Mutating a minibinder against a Pseudohongiella helix-turn-helix protein

The target was an HTH cro/C1-type domain-containing protein from Pseudohongiella. The site was a largely helical surface, with hydrophobic side chains flanked by charged ones, and the binder was a 63-residue minibinder. Every structure and binding outcome described here was predicted by a model, not measured.

Target sequence: MAIANMKRAALSATEREDFLRQQLLQTLTGRISEGELLRRLRKGILGLNQSEFAKIAGIARRSLSDLENDRGPATSATLNAAFGIFGIRLGLLPMNAELTKLLFSDFQAEEELPYQIRRFKEAKQGAVRAS

Starting binder sequence: MSERERYRRFLNRALDIAQRAAELIDDDDEAAREFYRAYQEAIADPEGNEEDLDELERMLEAV

The predicted pose of the binder on its target:
Amino acid sequence: MAIANMKRAALSATEREDFLRQQLLQTLTGRISEGELLRRLRKGILGLNQSEFAKIAGIARRSLSDLENDRGPATSATLNAAFGIFGIRLGLLPMNAELTKLLFSDFQAEEELPYQIRRFKEAKQGAVRAS
Amino acid sequence: MSERERYRRFLNRALDIAQRAAELIDDDDEAAREFYRAYQEAIADPEGNEEDLDELERMLEAV
């Protein structure tokens, strides 16, 4: 049997970023599973089959297959290794999709915020003293 | 360049390297395993050190 030739055309850097953004948004809003997200990123951004991707990520191919097909719980190590290829790690998300959309909008705005936010955090932490 | 743009460039470069590695490394030999380990270490670094990517590219050229 011929080897699956799912190594399809690579996206440009800009197209890759747009694709990642769109797929992440669908996952964060509950439209696709984390397993389907990983499958789309593996095929759409890298064009790698499961065997190739598992080698690069340093995980067992069986674990990758289970993850992509939503079979059983994956360990945090497996999730971080697989999604780490794309600069993504495990995190906590709001259960409500509209709150998630709101929080990501605020997070993007905070990236450009001046040091006033850091100053508030430092002020709150400044009571810690060396014993 | 902002830290966000710098890290995004690191990630895109790392993804390009992964694609090239898949097309250039045919077997699961010692050189391939060494490359994969180095790649995994580079990606795990939250700071995104481009010197790690330079080393990965040198490893690919040796294959």
């Amino acid at each position: 049997m011929a080897i699956a030739n799912m190594k399809r055309a690579a996206l440009s850097a800009t197209e890759r970023e747009d694709f990642l953004r769109q797929q992440l948004l669908q996952t964060l809003t509950g439209r696709i599973s984390e397993g389907e997200l990983l499958r789309r990123l593996r095929k759409g951004i890298l064009g790698l089959n499961q065997s190739e991707f598992a080698k690069i990520a340093g995980i067992a191919r069986r674990s990758l297959s289970d993850l992509e097909n939503d079979r059983g719980p994956a360990t945090s190590a497996t999730l971080n290794a697989a999604f780490g290829i794309f600069g993504i790690r495990l995190g906590l998300l709001p259960m409500n999709a509209e709150l998630t959309k709101l929080l990501f909008s605020d997070f993007q705005a905070e990236e450009e915020l001046p040091y006033q936010i850091r100053r508030f955090k430092e002020a709150k932490q400044g009571a810690v003293r060396a014993s | 360049m902002s830290e966000r743009e710098r890290y995004r460039r690191f990630l895109n470069r790392a993804l390009d390297i992964a694609q090239r590695a898949a097309e250039l490394i045919d077997d699961d030999d010692e050189a391939a395993r060494e490359f994969y380990r180095a790649y995994q270490e580079a990606i795990a670094d939250p700071e995104g050190n481009e010197e790690d990517l330079d080393e990965l590219e040198r490893m690919l050229e040796a294959v």

In the binder's first helix, Leu11, Leu15, Gln19 and Ala22 covered a patch formed by target Ile45, Leu46, Leu48, Ile85, Phe86 and Gly87. Asn12 hydrogen-bonded to target Arg16 and Glu17, while Arg4, Arg8 and Asp16 formed salt bridges with target Glu111, Glu17 and Arg16, respectively. In the binder's second helix, Tyr36, Tyr39, Gln40 and Ile43 lay against target Lys55, Ile56, Ala57, Gly84 and Ile85. Each variant was made from the best design so far, called the reference, and compared with it. Residues belong to the binder unless marked as the target's.

Ala18Leu/Gln40Asp gave a predicted loss. Leu18 filled in against target Leu46 and Ile56, but Asp40 gave up the hydrogen bonds to the backbone of target Lys55 and Ile56, and the binder shifted. Aspartate is shorter than glutamine and lacks its amide donor, which may have mattered, although the two mutations were not separated.

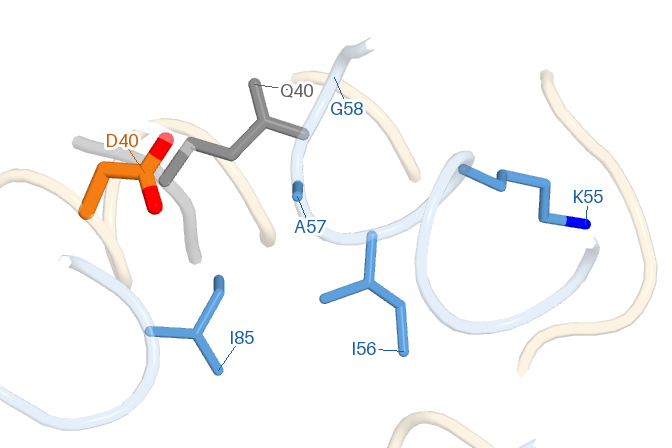
Gln40Asp near target Lys55, Ile56 and Ile85, with the old side chain in gray, the new one in orange and target residues in blue. In every panel, a dashed line is a polar contact in that particular model; only those that persist from model to model count as bonds in the text.

Gln40Phe alone made the design far less likely to bind, by the model. The binder could no longer be placed reliably on the target. A phenyl ring cannot replace glutamine's hydrogen bonds, so this stretch of target backbone probably suited a polar partner better.

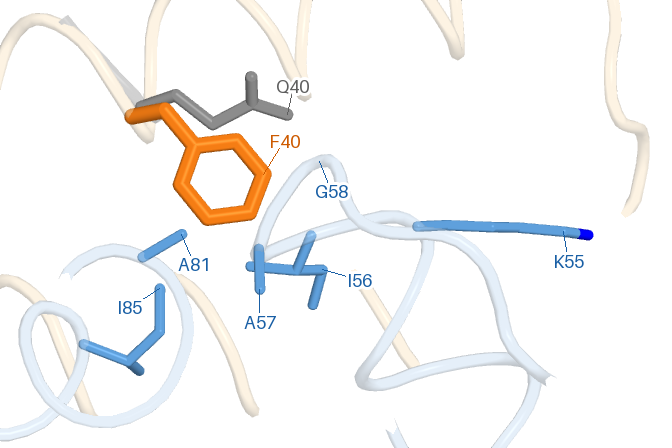
Gln40Phe laid onto the reference pose, near target Lys55, Ile56 and Ala57.

Arg4Glu brought a predicted gain and became the reference. The salt bridge to target Glu111 disappeared, and Glu4 found no lasting partner. Elsewhere, Ala18 settled against target Ile56 as Gln40 stopped packing there. These contacts did not clearly explain the gain, but the salt bridge was evidently dispensable.

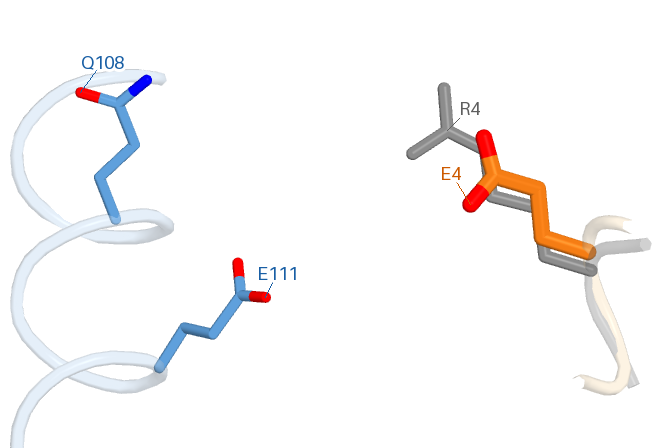
Arg4Glu with target Gln108 and Glu111.

With Ala18Met/Gln19Glu, the predicted loss was large. Met18 added contact with target Leu46. Gln19 had hydrogen-bonded to target Arg16 and to the backbone of target Ile45 and Leu46, whereas Glu19 made only a salt bridge to that arginine. Leu11 also left target Phe86 and Gly87. A carboxylate cannot donate hydrogen bonds to backbone carbonyls, though the bulkier methionine may have shared the blame.

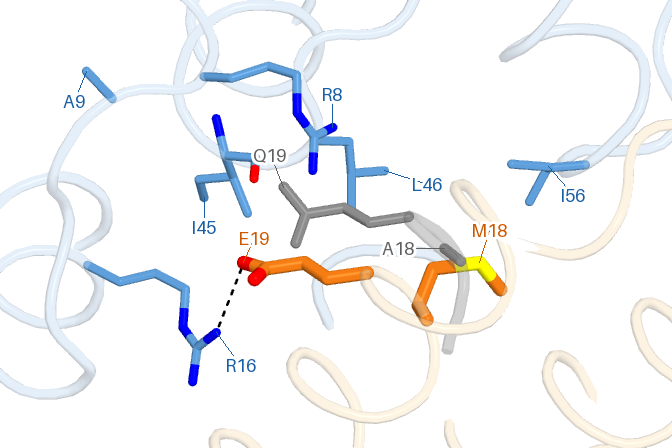
Ala18Met/Gln19Glu among target Arg16, Ile45, Leu46 and Ile56.

Asn12Thr caused a large predicted loss. Asparagine had rested on target Ala13 and hydrogen-bonded with target Arg16 and Glu17, while threonine only grazed the alanine and arginine. Gln19 also lost its bond to target Arg16, and Tyr39 its contact with target Ile85. The short, branched threonine probably fitted this polar edge poorly.

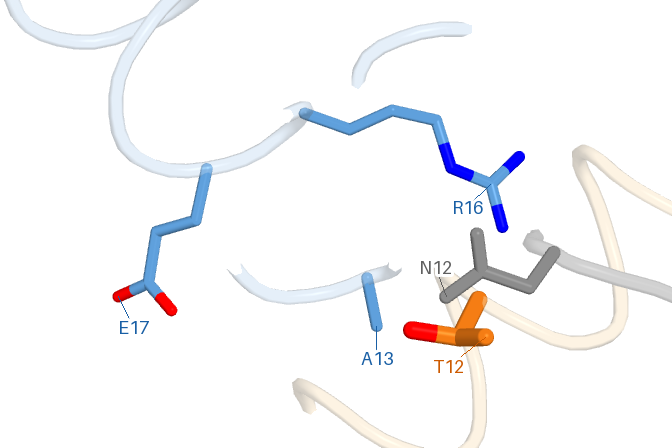
Asn12Thr beside target Ala13, Arg16 and Glu17.

The model rated Tyr36Arg less likely to bind. The tyrosine had lain against target Lys55 and Ile56. Arginine hydrogen-bonded to that lysine's backbone and touched target Ile56 and Gly58, but the binder moved and Leu11 came away from target Phe86 and Gly87. The flat ring may have helped seat both helices at once.

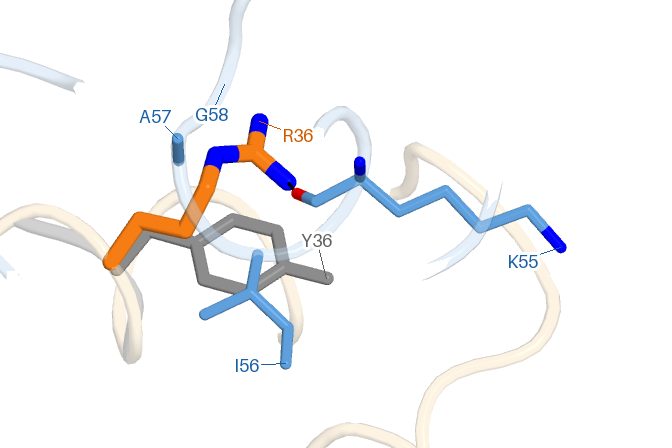
Tyr36Arg near target Lys55, Ile56 and Gly58, with the old binder laid onto the new pose.

Arg20Glu left the prediction essentially unchanged and was not kept. Neither side chain at this first-helix position held a contact with the target, which probably explains why reversing the charge mattered so little.

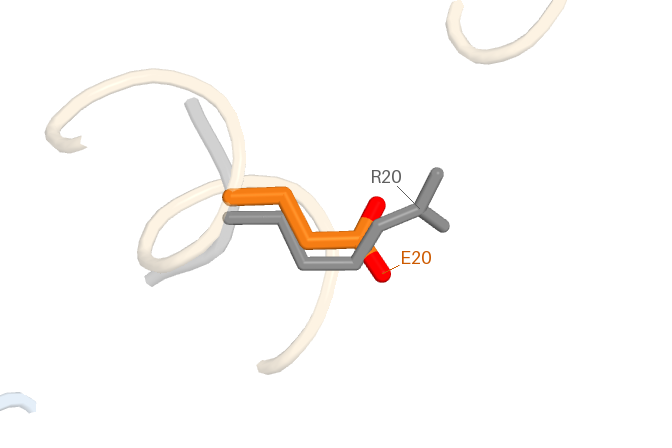
Arg20Glu, with no target residue close enough to draw.

Asp16Gln/Tyr39Glu was far less likely to bind, by the model, which found no dependable arrangement for the complex. The pair removed the charge that met target Arg16 and replaced the ring on target Ile56 and Ile85 with a carboxylate. Either the broken salt bridge or the charge facing hydrophobic side chains could have been responsible.

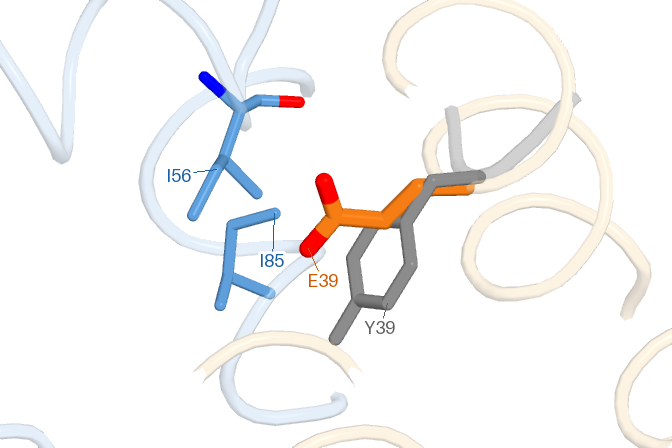
Tyr39Glu laid onto the reference pose, beside target Ile56 and Ile85.

Arg8Lys/Ile43Val produced a predicted gain, and both mutations were carried forward. Lys8 leaned on target Glu17 as arginine had, and Val43 kept isoleucine's contacts with target Gly84 and Ile85. Each preserved the chemistry in a smaller side chain, but the contacts showed neither why the pair helped nor which mutation mattered.

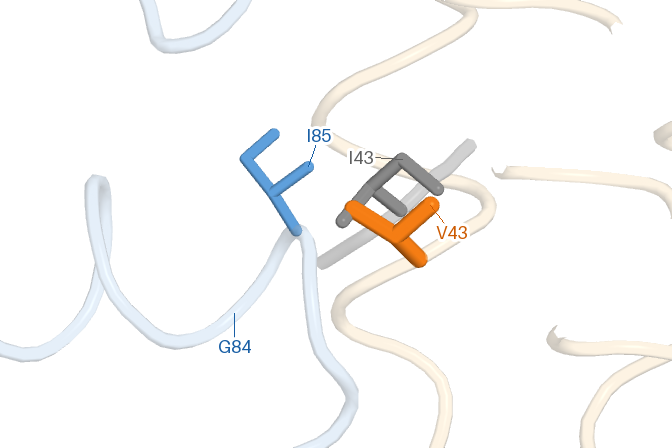
Ile43Val beside target Gly84 and Ile85.

For Ala18Leu/Ala32Tyr, the model predicted a large loss. Leu18 added contact with target Leu46, and Tyr32, at a previously unengaged second-helix position, reached target Lys55. Meanwhile, Leu15 lost target Leu46, Ile85 and Phe86. The added bulk may have propped the binder off the hydrophobic centre of the site.

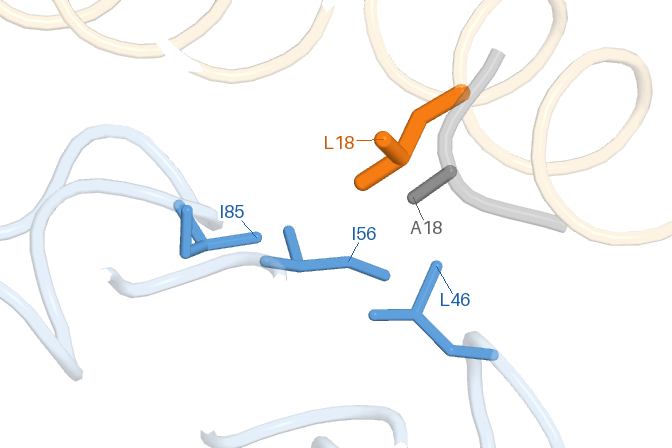
Ala18Leu among target Leu46, Ile56 and Ile85.

Lys8Arg/Ala32Tyr also gave a large predicted loss. Arg8 added a salt bridge to target Glu17 but came close to the like charge of target Arg21, and Tyr32 again met target Lys55. The binder shifted, and Gln19 lost its bonds to target Arg16 and Ile45. Both variants carrying Tyr32 fared badly, casting suspicion on it, though it was never tested alone.

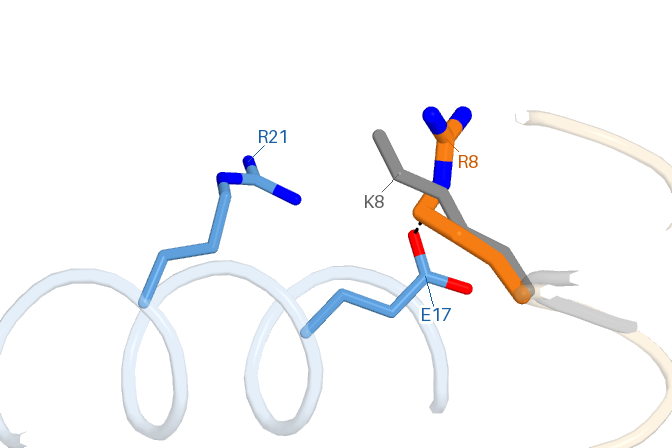
Lys8Arg near target Glu17 and Arg21, with the old binder laid onto the new pose.

Asp26Ile made binding far less likely, by the model. This loop position had no regular partner, but as isoleucine it touched target Glu52 and made a backbone hydrogen bond with target Lys55. The binder moved, taking Leu11 off target Phe86 and Leu15 off target Leu46 and Ile85. New peripheral contacts apparently could not make up for central ones.

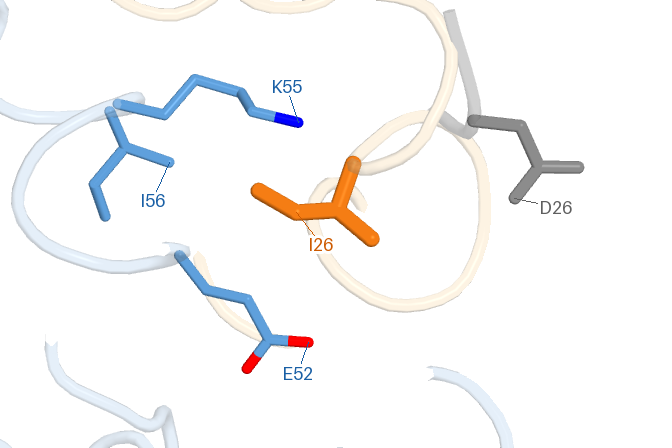
Asp26Ile near target Glu52 and Lys55, with the old binder laid onto the new pose.

Lys8Tyr/Glu23Trp led to a predicted loss. Tyr8 still lay on target Glu17, but without a complementary charge. Glu23, in the first helix, had just brushed target Asn5 and Arg8, and tryptophan found nothing to hold. Ala18 also lost target Ile56. Neither aromatic added a contact, and their separate effects remained unknown.

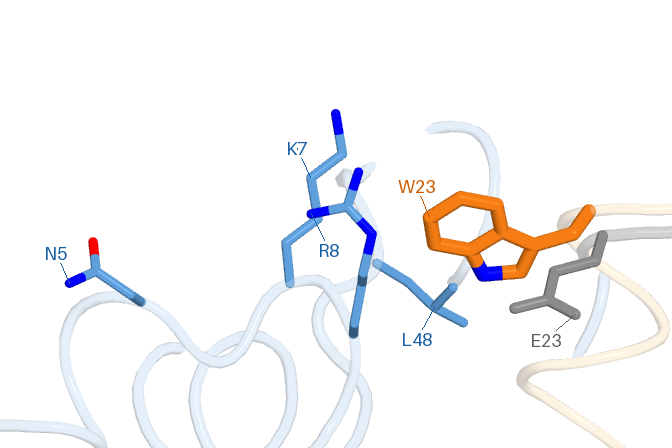
Glu23Trp with target Asn5, Lys7, Arg8 and Leu48.

Leu15Tyr/Gln19Ile was more likely to bind, by the model, and became the reference. Tyr15 kept leucine's contacts with target Arg16, Ile45, Leu46 and Phe86, though not with target Ile85. Ile19 gave up glutamine's hydrogen bonds but stayed on target Leu46, and Gln40 gained a bond to the backbone of target Lys55. A broad ring and a nonpolar neighbour may have covered this hydrophobic patch better, but the credit belonged to the pair.

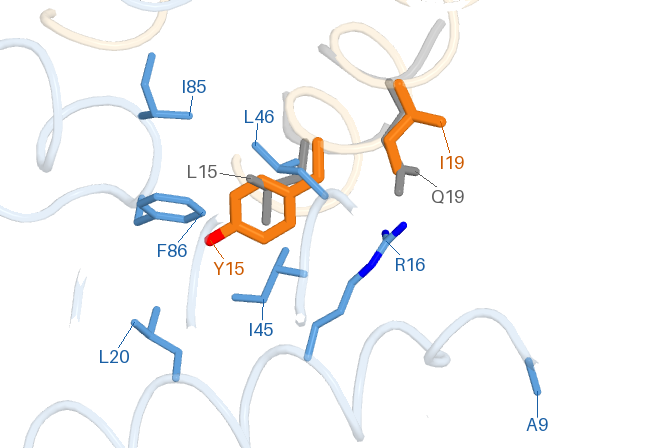
Leu15Tyr/Gln19Ile among target Arg16, Ile45, Leu46, Ile85 and Phe86.

Ala21Ser/Tyr39Val resulted in a large predicted loss. Ser21, like alanine, scarcely reached target Ile56 from the first helix. Tyr39 had spanned target Ile56 and Ile85, whereas valine reached only the latter. The binder shifted and Leu11 left target Phe86 and Gly87. Losing the ring's reach seemed the likelier cause, although it was not isolated.

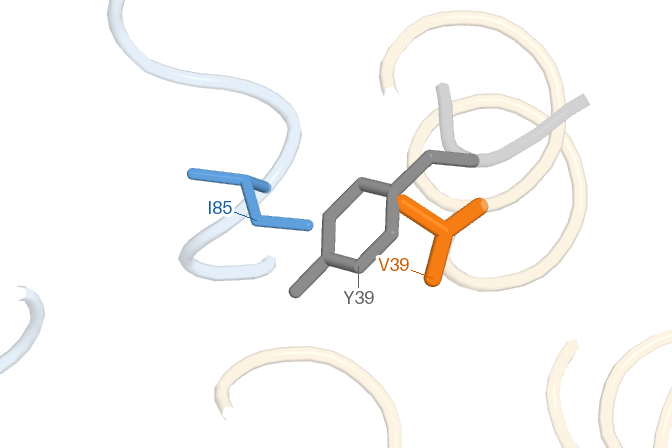
Tyr39Val beside target Ile85, with the old binder laid onto the new pose.

Leu11Val/Gln40Phe left the design far less likely to bind, by the model. The shorter Val11 no longer reached target Phe86 and Gly87. Phe40 traded the hydrogen bonds to the target backbone for contact with target Gly84, in an altered pose. This agreed with Gln40Phe alone, so the cost of Val11 could not be judged.

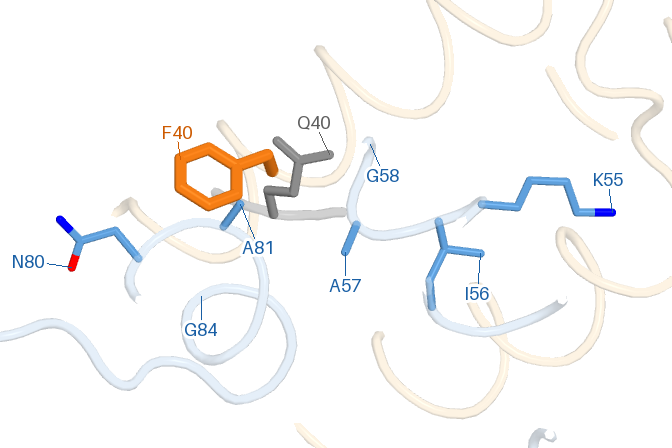
Gln40Phe with target Lys55, Ile56, Ala57 and Gly84.

Asn12Asp/Gln40Arg came out as a predicted loss. Asp12 stayed on target Ala13 but exchanged the hydrogen bond to target Glu17 for a salt bridge to target Arg16. Arg40 kept the backbone bond to target Ile56 and lost the one to target Lys55. Leu11 parted from target Phe86 and Ala18 from target Ile56, suggesting that plausible local contacts came at the expense of the wider fit.

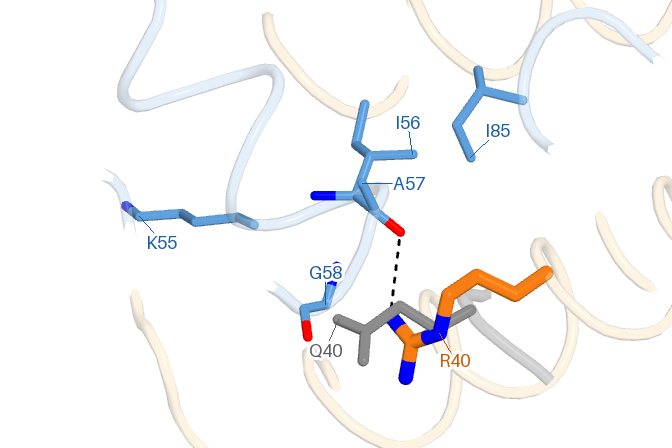
Gln40Arg near target Lys55, Ile56, Ala57 and Gly58.

The model found Asn12Ala/Tyr36Arg less likely to bind. Ala12 retained target Ala13 and made a backbone hydrogen bond with target Arg16, but lost target Glu17. Arg36 again bonded to the backbone of target Lys55, and the binder again shifted Leu11 away from target Phe86 and Gly87. The resemblance to Tyr36Arg alone suggested that the arginine drove the movement.

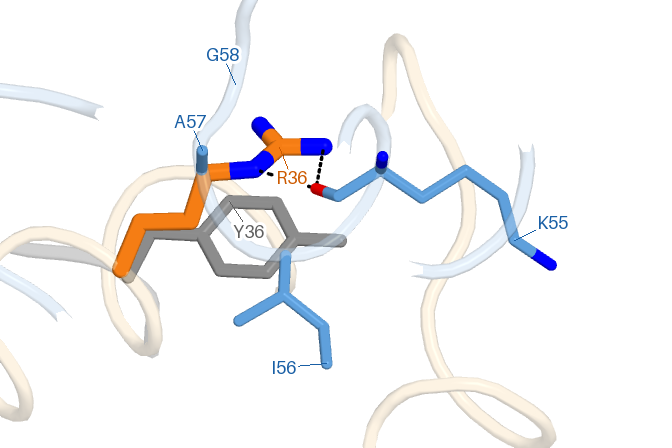
Tyr36Arg with target Lys55, Ile56 and Gly58, the old binder laid onto the new pose.

Glu47Gly made no appreciable difference to predicted binding, and the reference stood. This loop position had no persistent contact with the target before or after, so removing its side chain presumably cost the interface little.

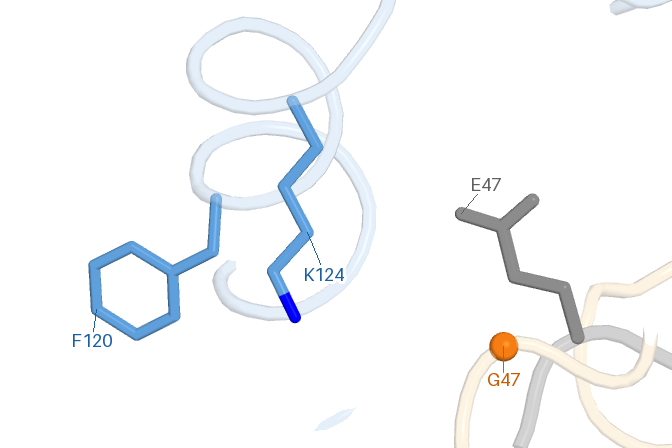
Glu47Gly with target Phe120 and Lys124.

The best design carried Arg4Glu/Arg8Lys/Leu15Tyr/Gln19Ile/Ile43Val. By the model, it was far more likely to bind than the starting design, and its interface was predicted with confidence.

Final binder sequence: MSEEERYKRFLNRAYDIAIRAAELIDDDDEAAREFYRAYQEAVADPEGNEEDLDELERMLEAV

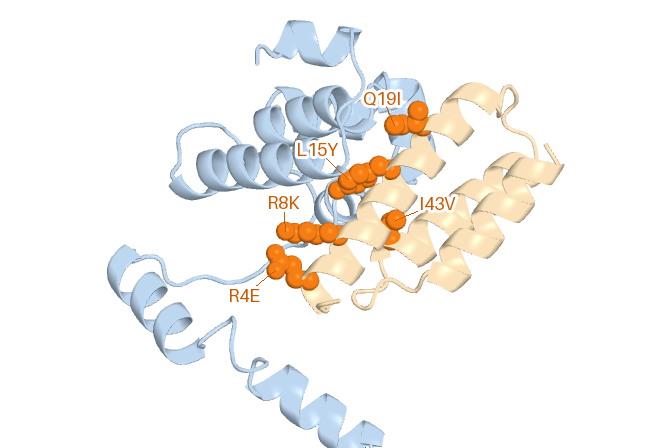
The final complex, with the target in pale blue, the binder in pale orange and the side chains that differ from the start as orange spheres.

The predictions favored a binder that covered the target's hydrophobic patch with both helices. On the first, that meant leucine at 11 against target Phe86 and Gly87, tyrosine at 15 paired with isoleucine at 19 around target Leu46, and small alanines at 18 and 22. On the second, it meant aromatic rings at 36 and 39 over target Ile56, with a compact hydrophobic residue at 43 on target Ile85. Around the edges, the model favored Asn12 and Lys8 beside target Glu17, Asp16 opposite target Arg16, and the amide of Gln40 on the backbone of target Lys55 and Ile56. Glutamate was preferred to arginine at 4, while positions 20 and 47 tolerated the mutations tried.

The clearest things to avoid were threonine at 12, isoleucine at 26, arginine at 36 and phenylalanine at 40. Paired mutations also argued, less directly, against adding bulk at 18 or 32 and against removing the ring at 39. Many predicted losses gained new contacts while loosening residue 11 or 15, so the predictions favored keeping that central packing over reaching for more of the target's rim.